# Minibinder interface with Nonomuraea 4-carboxymuconolactone decarboxylase

A tryptophan in a loop, its broad ring offering both a hydrophobic face and a polar edge, was the most distinctive residue of this site. The target was 4-carboxymuconolactone decarboxylase from Nonomuraea, possibly just one domain of it, and the binder was a three-helix minibinder of 79 residues. All structures here were predicted, and every effect on binding was judged from those models rather than measured.

Target sequence: MKEPLNFAMTVEHLFAEVWSREAISDRDRRLLLVGLLVGQGLDEAVEVQLETALRTGDLSAEELRETVVFLTHYAGWARGARLNALAEDLIDRVIMN

Starting binder: MTLAERLIEEFRETAREAVEEYEPVFSVLAIHILISLYLESKKLAKKAEDPNTSEEELEEIFERMDELKEELREVIANQ

This is the structural model for those sequences.
């Protein structure tokens, strides 16, 4: 069930205040977010972030595979296996067609 | 205002107008989709200012920005 939010403040805050900050790059921030989402088991949100990163070139297939290797050691083997399957499917669909 | 700043402001304005029109309640997944759309728009805006970007690439960037604004509106309208 969706919770009511003050969307105008939430979206404006995310775009203008969180994702505009310069001390951490957008790429680094996305990687932090992906780690969090994997740890929470939110696979659909992981897919959204990784698909965009691959398609726009912010992550290469090699970098994505290295991300999977790293996160598997902290997220547990079951979540790591699902992440690996998702990552290879994305690479096939986005990079290799 | 630079070209990149104008493109990003147009993207944010599209979001504000859609929120005012549809008064959405967002799922967690929808928020991540919106973040991804915004990040792609930022990357395109920066590429549009790159002096090495060809006229042909600029046209592709503008077309993609229009698609992103449409996707943004669609996500918001469906919430």
């Amino acid at each position: 069930m969706k919770e009511p939010l003050n969307f105008a403040m939430t979206v404006e805050h995310l775009f203008a205040e969180v994702w505009s900050r310069e001390a951490i790059s957008d790429r680094d921030r996305r990687l932090l977010l992906v780690g969090l989402l994997v740890g929470q088991g939110l696979d659909e949100a992981v897919e959204v972030q990784l698909e965009t990163a691959l398609r726009t070139g912010d992550l290469s297939a090699e970098e994505l595979r290295e991300t999977v290797v790293f996160l598997t050691h902290y997220a547990g083997w079951a979540r790591g296996a699902r992440l690996n399957a998702l990552a290879e499917d994305l690479i096939d669909r986005v990079i290799m067609n | 205002m630079t070209l990149a700043e104008r493109l990003i402001e147009e993207f944010r304005e599209t979001a504000r107008e859609a929120v005012e029109e549809y008064e959405p309640v967002f799922s967690v997944l929808a928020i991540h989709i919106l973040i991804s759309l915004y990040l792609e728009s930022k990357k395109l805006a920066k590429k549009a200012e790159d002096p090495n970007t060809s006229e042909e690439e600029l046209e592709e960037i503008f077309e993609r920005m229009d698609e992103l604004k449409e996707e943004l509106r669609e996500v918001i309208a469906n919430q």

The binder's second helix ran across the site, touching target Trp19 on one side and the target helix bearing Gln49 and Thr52 on the other. Its first helix lay by target Glu12 and Phe15. Each mutant was built on the working design, the best so far, and compared with it. All substitutions were in the binder.

## The second helix between target Trp19 and Thr52

On a first pass, Val25→Tyr, His32→Ile, Ile35→Tyr and Lys43→Tyr were predicted to hurt binding badly. No reliable complex emerged, so only the old contacts offered clues. Binder His32 had rested against target Leu33, Leu37 and Ala45, Ile35 against target Leu14 and Trp19, and Lys43 had formed a salt bridge with target Asp58. Val25 had no lasting contact. Crowding near the tryptophan and loss of the charge pair were both plausible causes.

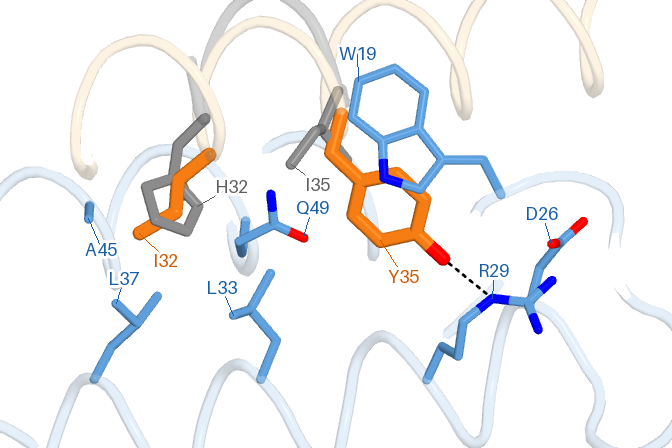
His32→Ile and Ile35→Tyr near target Trp19, Leu33, Leu37 and Gln49, with old side chains in gray, new ones in orange and target residues in blue. Throughout, dashed lines are the polar contacts of just the one model drawn; the description keeps to bonds found in a majority of the models.

With Ser36→Asn and Leu39→Thr engineered in, the target was predicted to find the binder a tighter partner. Binder Ser36 had hydrogen-bonded to target Gln49. The longer Asn36, whose amide can both donate and accept, kept that bond and also reached target Arg30, Thr52 and the backbone of Val48. Binder Thr39 stayed against target Trp19 and Asp26, as leucine had, and added a hydrogen bond to Arg30. Although binder His32 lost its backbone bond to target Gln49, this polar patch appeared better satisfied. Both substitutions entered the working design, with their separate contributions unknown.

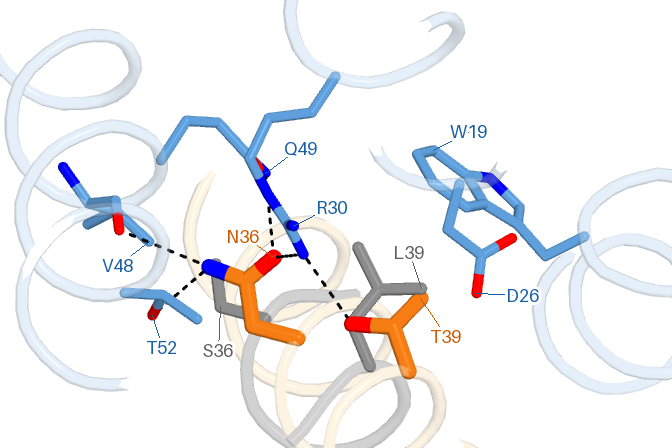
Ser36→Asn and Leu39→Thr among target Trp19, Asp26, Arg30, Val48, Gln49 and Thr52.

The mutant with Leu29→Met, Asn36→Thr and Lys43→Tyr was expected to bind less tightly than the working design. Binder Met29 covered the same target residues as leucine: Glu44, Ala45 and Val48. Thr36 touched target Val48, Gln49 and Thr52 but made none of the asparagine's hydrogen bonds. Tyr43 leaned on target Thr56, giving up the lysine's bonds to that backbone and to Asp58, and binder Glu40 lost its salt bridge with target Arg55. Trading polar bonds for simple packing probably accounted for the decline.

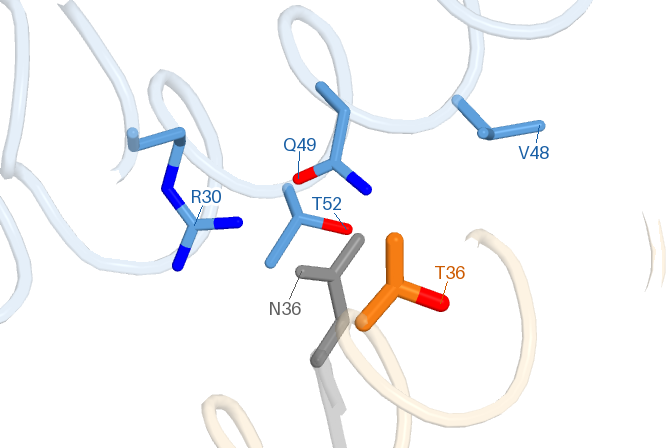
Asn36→Thr beside target Arg30, Val48, Gln49 and Thr52.

For His32→Trp, Leu34→Met, Ile35→Leu and Lys43→Gln, the computed verdict was much worse binding. The model could not place this mutant with any certainty. Binder His32 had combined hydrophobic packing with a hydrogen bond to target Gln49, and tryptophan may have been too large for that spot. Gln43 could not supply a charge for target Asp58, while the changes at binder 34 and 35 reshaped side chains that had met target Val11, Leu14 and Trp19.

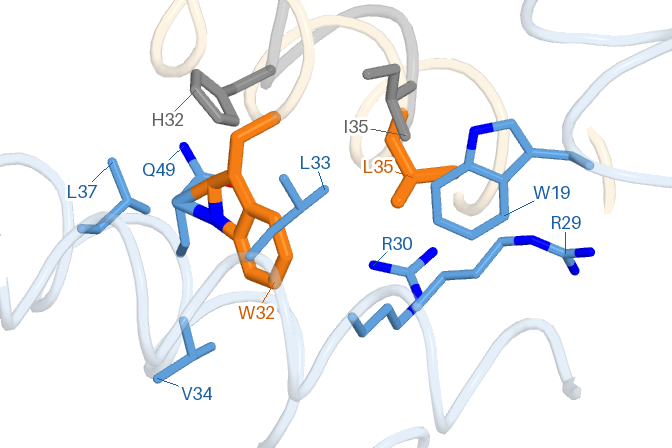
His32→Trp and Ile35→Leu near target Trp19, Arg30, Leu33, Leu37 and Gln49.

Carrying Arg16→Ile, Val19→Glu, Leu29→Ala and Asn36→Ser, the binder was predicted to engage the target far less strongly. It found no dependable binding position. Binder Arg16 had only grazed target Glu12, and Val19 had no consistent partner, so the other changes were the more obvious suspects. Ala29 removed most of a side chain lying on target Glu44, Ala45 and Val48, and Ser36 withdrew the amide from the polar patch.

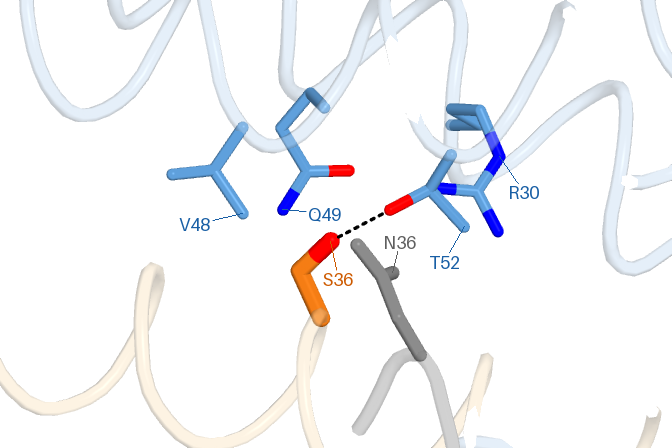
Asn36→Ser next to target Arg30, Val48, Gln49 and Thr52.

## The target surface from Phe7 to Trp19

The Val19→Glu and Ile35→Ala mutant looked, in the model, like a worse binder than the working design. Binder Glu19 touched target Ala8 without forming a hydrogen bond. Ala35 still met target Trp19 but no longer reached Leu14. Elsewhere, binder Asn36 lost its bond to target Gln49, Thr39 its bond to Arg30, and Glu40 its salt bridge with Arg55. In this setting, the new contact apparently did not repay those losses.

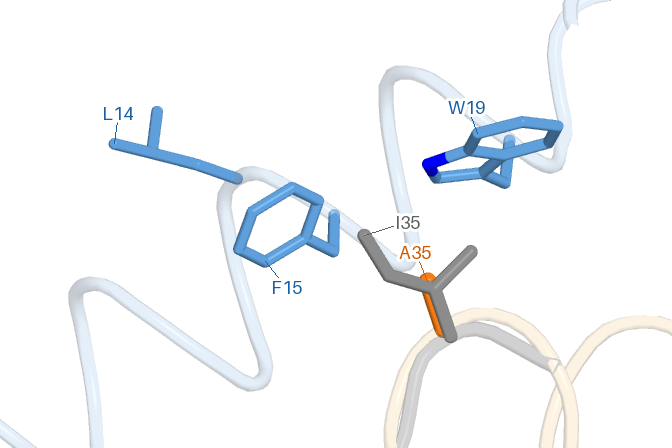
Ile35→Ala beside target Leu14, Phe15 and Trp19.

Ile35→Leu, Glu40→Ile and Glu57→Asp seemed to hurt predicted binding. The binder shifted on the target, with Leu35 meeting target Phe15 and Trp19 instead of Leu14 and Trp19. Binder Ile40 lay on target Thr52 but could not replace the glutamate's salt bridge with Arg55, and Asn36 lost its bond to the backbone of target Val48. Binder position 57 stayed out of contact. The missing charge pair and the altered seating were both reasonable explanations.

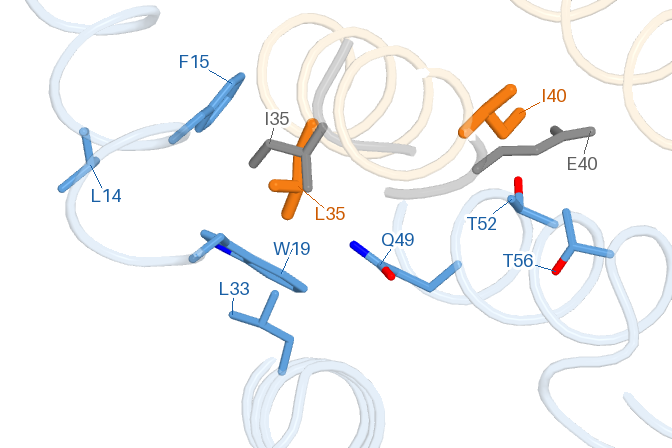
Ile35→Leu and Glu40→Ile with target Leu14, Phe15, Trp19, Thr52 and Thr56.

Introducing Phe26→Pro, Ile35→Leu, Tyr38→Met and Ser41→Tyr gave the target a much looser predicted partner. Binder Tyr38 had lain against target Phe15 and Trp19 while hydrogen-bonding to Ser20 and the Phe15 backbone. Met38 kept only the packing on Phe15. Binder Pro26 touched target Phe7 in place of Val11, Leu35 spread over target Val11, Leu14 and Phe15, and Tyr41 found no partner. The added hydrophobic contact may have been a poor exchange for the tyrosine's ring and hydroxyl.

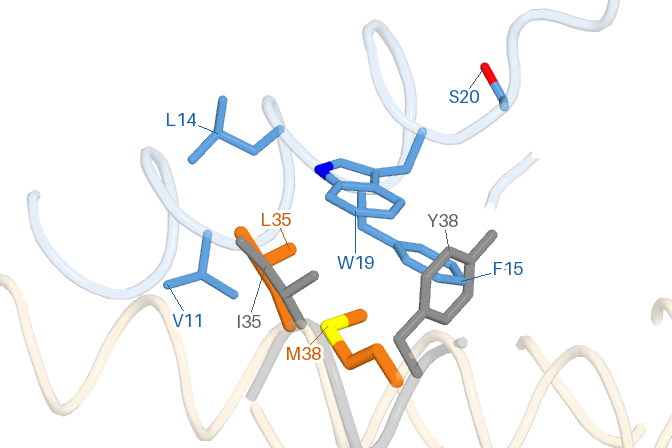
Ile35→Leu and Tyr38→Met among target Val11, Leu14, Phe15, Trp19 and Ser20.

The mutant combining Phe11→Glu, Ala15→Thr and Asn36→Ser was expected to bind far less tightly. Binder Phe11 and, more faintly, Ala15 had touched target Phe15. In the shifted complex, Glu11 lay on target Leu5 and Thr15 just brushed Leu5 and Thr10. Of the hydrogen bonds at binder position 36, serine retained only the one to target Thr52, and binder Arg12 lost its salt bridge with target Glu12. Polar side chains probably made poor cover for the target's phenyl ring, though the serine confounded that reading.

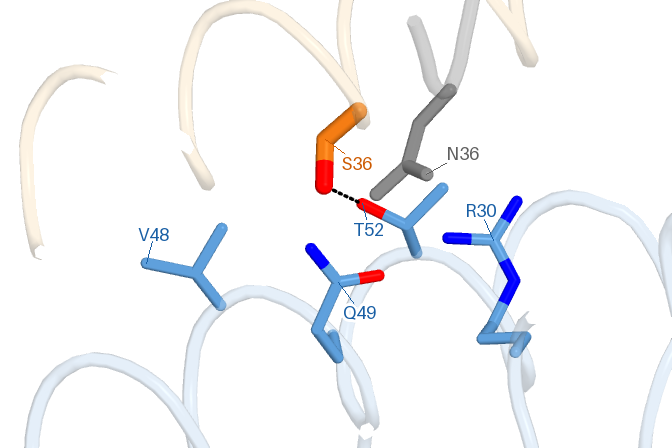
Asn36→Ser facing target Arg30, Val48, Gln49 and Thr52.

For Val19→Glu, Glu23→Gln, Phe26→Leu and Ile35→Ala, the computed verdict was improved binding. Binder Glu19 now settled against target Thr10 and Val11 and hydrogen-bonded to the backbone of Val11 and Glu12, a natural role for a carboxylate facing backbone amides. Leu26 kept the contact with target Val11, Ala35 touched Trp19, and Gln23 had no steady partner. Binder Ala15, Leu34 and Leu72 closed around target Phe15, although the Asn36 bond to target Gln49 and the Thr39 bond to Arg30 were lost.

Val19→Glu and Ile35→Ala had fared worse as a pair, so the difference lay with Glu23→Gln, Phe26→Leu or both. The smaller leucine, or the removal of a negative charge, may have let the glutamate seat itself. All four were carried into the working design.

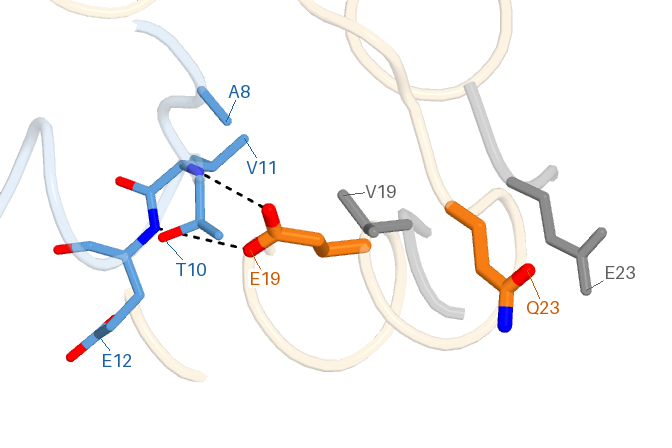
Val19→Glu and Glu23→Gln near target Ala8, Thr10, Val11 and Glu12.

With Glu19→Trp, Asn36→His and Lys42→Arg, the binder engaged the target much less strongly in the prediction. No trustworthy arrangement was found. Binder Trp19 lacked the carboxylate that had bonded to the target backbone, and His36 put a rigid ring where an amide had linked target Arg30, Val48 and Thr52. Arg42 preserved the charge facing target Asp26, though not necessarily the lysine's fit to the backbone of target Trp19.

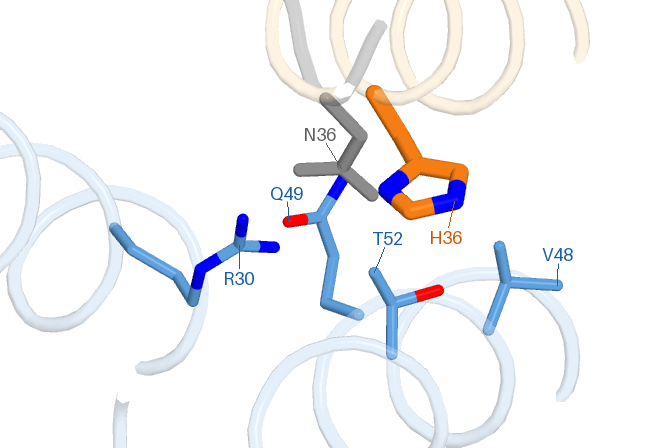
Asn36→His beside target Arg30, Val48, Gln49 and Thr52.

The Ala15→Leu and Tyr38→Phe mutant looked like a far worse binder computationally. It yielded no credible complex despite the modest chemistry involved. Binder Ala15 had sat directly against target Phe15, where leucine may not have had room. Phe38 kept the ring that had met target Phe15 and Trp19 but lacked the hydroxyl for Ser20. Either change could have been responsible.

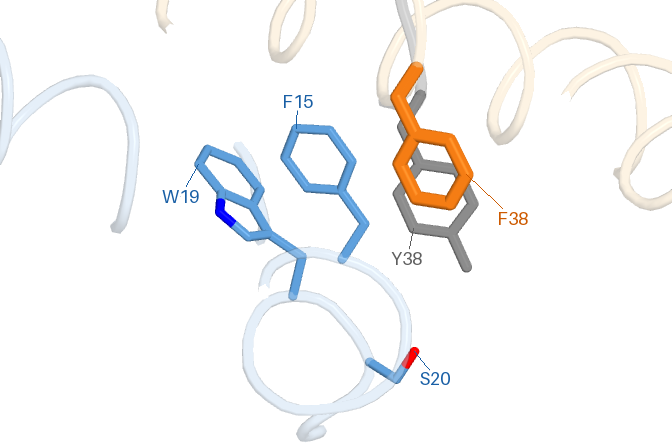
Tyr38→Phe next to target Phe15, Trp19 and Ser20.

## The binder's outer surface and the charged rim

Val28→Lys, Glu49→Ala and Asn78→Ser seemed to help predicted binding. None of these binder positions touched the target consistently, before or after, so the contacts did not explain the gain. An indirect effect on the binder's helices or overall charge was possible. All three became part of the working design.

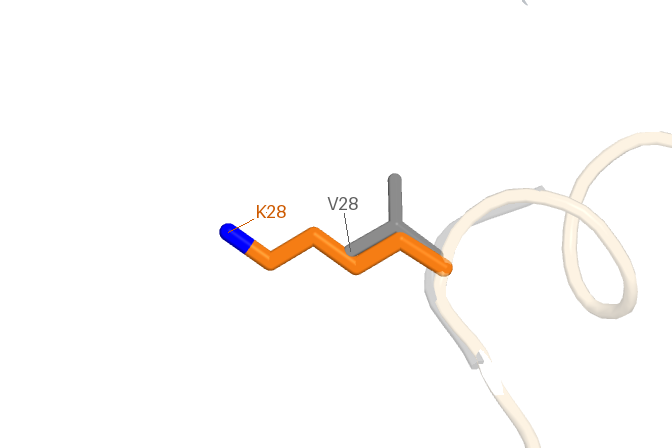
Val28→Lys, with no target residue near enough to be drawn.

Building in Arg16→Asp, Tyr38→Leu, Lys42→Tyr and Lys43→Gln was predicted to leave the target with a far looser partner. The model gave no settled docking. Binder Arg16, Lys42 and Lys43 had formed salt bridges with target Glu12, Asp26 and Asp58, respectively. All those positive charges disappeared, and Asp16 would be expected to repel target Glu12. Leu38 also gave up the ring and hydroxyl beside the target's Trp19 loop.

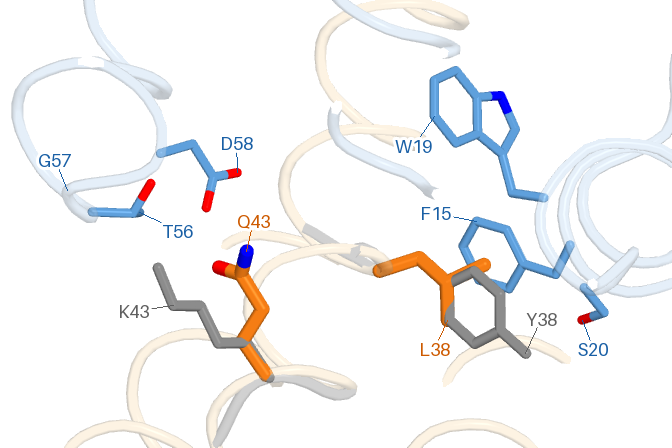
Lys43→Gln and Tyr38→Leu, laid onto the earlier design's pose, near target Phe15, Trp19, Ser20, Thr56 and Asp58.

The mutant with Leu26→Lys, Leu29→Phe, Glu40→Phe and Lys43→Glu was expected to bind much less tightly. Its position on the target was unresolved. Binder Lys26 brought a charge to where leucine had met target Met9 and Val11, and Phe29 added bulk by target Glu44 and Ala45. Phe40 removed the partner of target Arg55, while Glu43 set a negative charge opposite target Asp58. Several of these mismatches may have acted together.

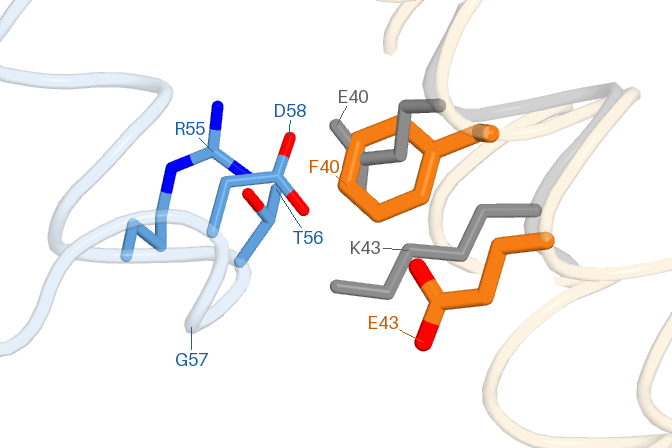
Lys43→Glu and Glu40→Phe, overlaid on the earlier design's pose, beside target Arg55, Thr56, Gly57 and Asp58.

For Arg16→His and His32→Ile, the computed verdict was worse binding. Binder His16 only skimmed target Glu12, and both Arg16's salt bridge and that of neighboring binder Arg12 were lost. Ile32 touched target Leu33, Val48 and Gln49, giving up the histidine's contacts with Leu37 and Ala45 and its hydrogen bond to Gln49. Binder Asn36 regained a bond to that glutamine, but Lys42 came close to the like-charged target Arg29. Weaker charge pairing and a poorer fit at position 32 could each have contributed.

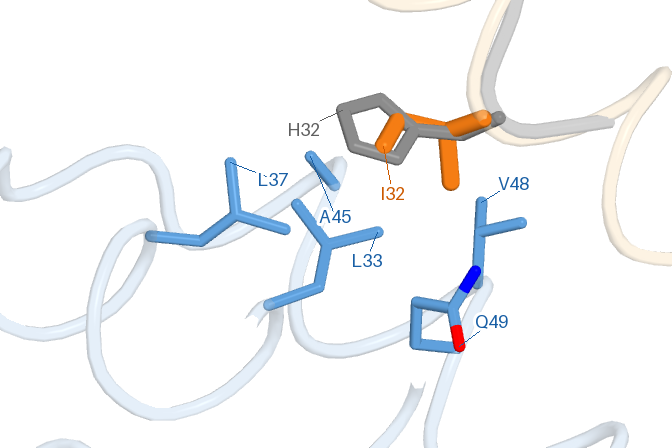
His32→Ile among target Leu33, Leu37, Ala45, Val48 and Gln49.

With Arg12→Tyr and Leu34→Met, the modelled binder engaged the target far less strongly. No convincing complex formed. Binder Arg12 had done double duty, pairing with target Glu12 while lying along Phe15 and Ala16, and tyrosine could not provide its charge. Met34 replaced a leucine on target Phe15 with a more flexible chain, so both substitutions potentially disturbed the packing around that ring.

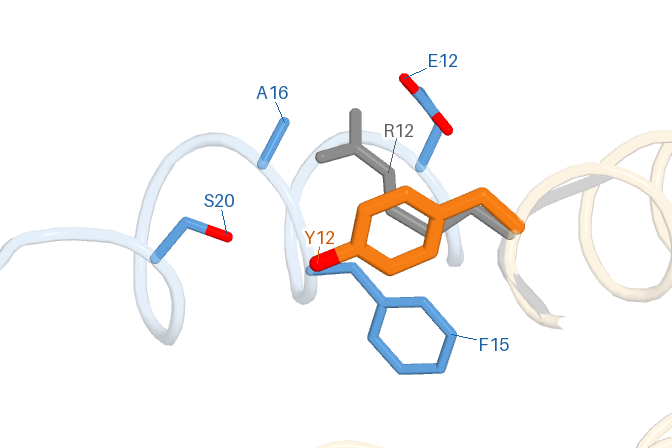
Arg12→Tyr, placed on the earlier design's pose, with target Glu12, Phe15, Ala16 and Ser20.

The Glu19→Asp, Lys43→Ser and Arg64→Met mutant looked like a much worse binder in the prediction. It could not be positioned reliably. Binder Asp19 kept the charge but may have been too short to reach the backbone of target Val11 and Glu12. Ser43 could not form the salt bridge with target Asp58. Met64 removed a positive charge near target Arg55, but any benefit from that was masked.

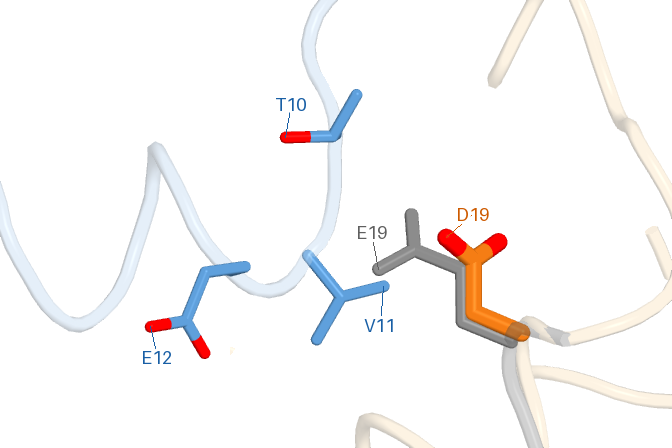
Glu19→Asp, superimposed on the earlier design's pose, near target Thr10, Val11 and Glu12.

## The whole interface

The best design overall carried Val19→Glu, Glu23→Gln, Phe26→Leu, Val28→Lys, Ile35→Ala, Ser36→Asn, Leu39→Thr, Glu49→Ala and Asn78→Ser. It was predicted to bind far better than the starting design, with a confidently modelled interface.

Final binder: MTLAERLIEEFRETAREAEEEYQPVLSKLAIHILANLYTESKKLAKKAADPNTSEEELEEIFERMDELKEELREVIASQ

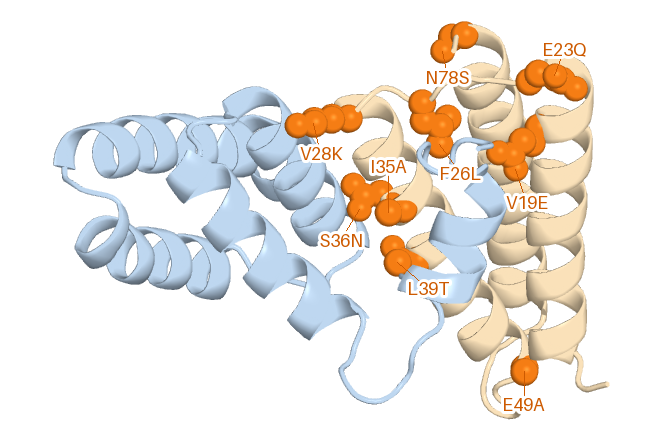
The whole final complex, with the target in pale blue, the binder in pale orange and side chains that differ from the start as orange spheres.

Every mutant combined substitutions, so preferences at individual positions remained inferences. The predictions favored close hydrophobic packing around target Phe15, from binder Phe11, Ala15, Leu34 and Leu72. At target Trp19 they favored a tyrosine at binder 38, able to bond to target Ser20, with compact Ala35 and Thr39 alongside. Binder Leu26 covered target Met9 and Val11, while Leu29 and His32 met the surface around target Ala45.

Among polar contacts, the predictions favored asparagine at binder 36 for target Arg30, Thr52 and the Val48 backbone. They also favored glutamate at binder 19 for the backbone of target Val11 and Glu12, when accompanied by Gln23 and Leu26. The preferred rim was charge-matched: binder Arg12 and Arg16 to target Glu12, Lys42 to Asp26, Lys43 to Asp58, and Glu40 to Arg55.

On these predictions, the changes to avoid were neutralizing or reversing those rim charges, removing the hydrogen-bonding groups at binder 32, 36 and 38, shortening Glu19, and adding bulk at binder 15, 32 or 35.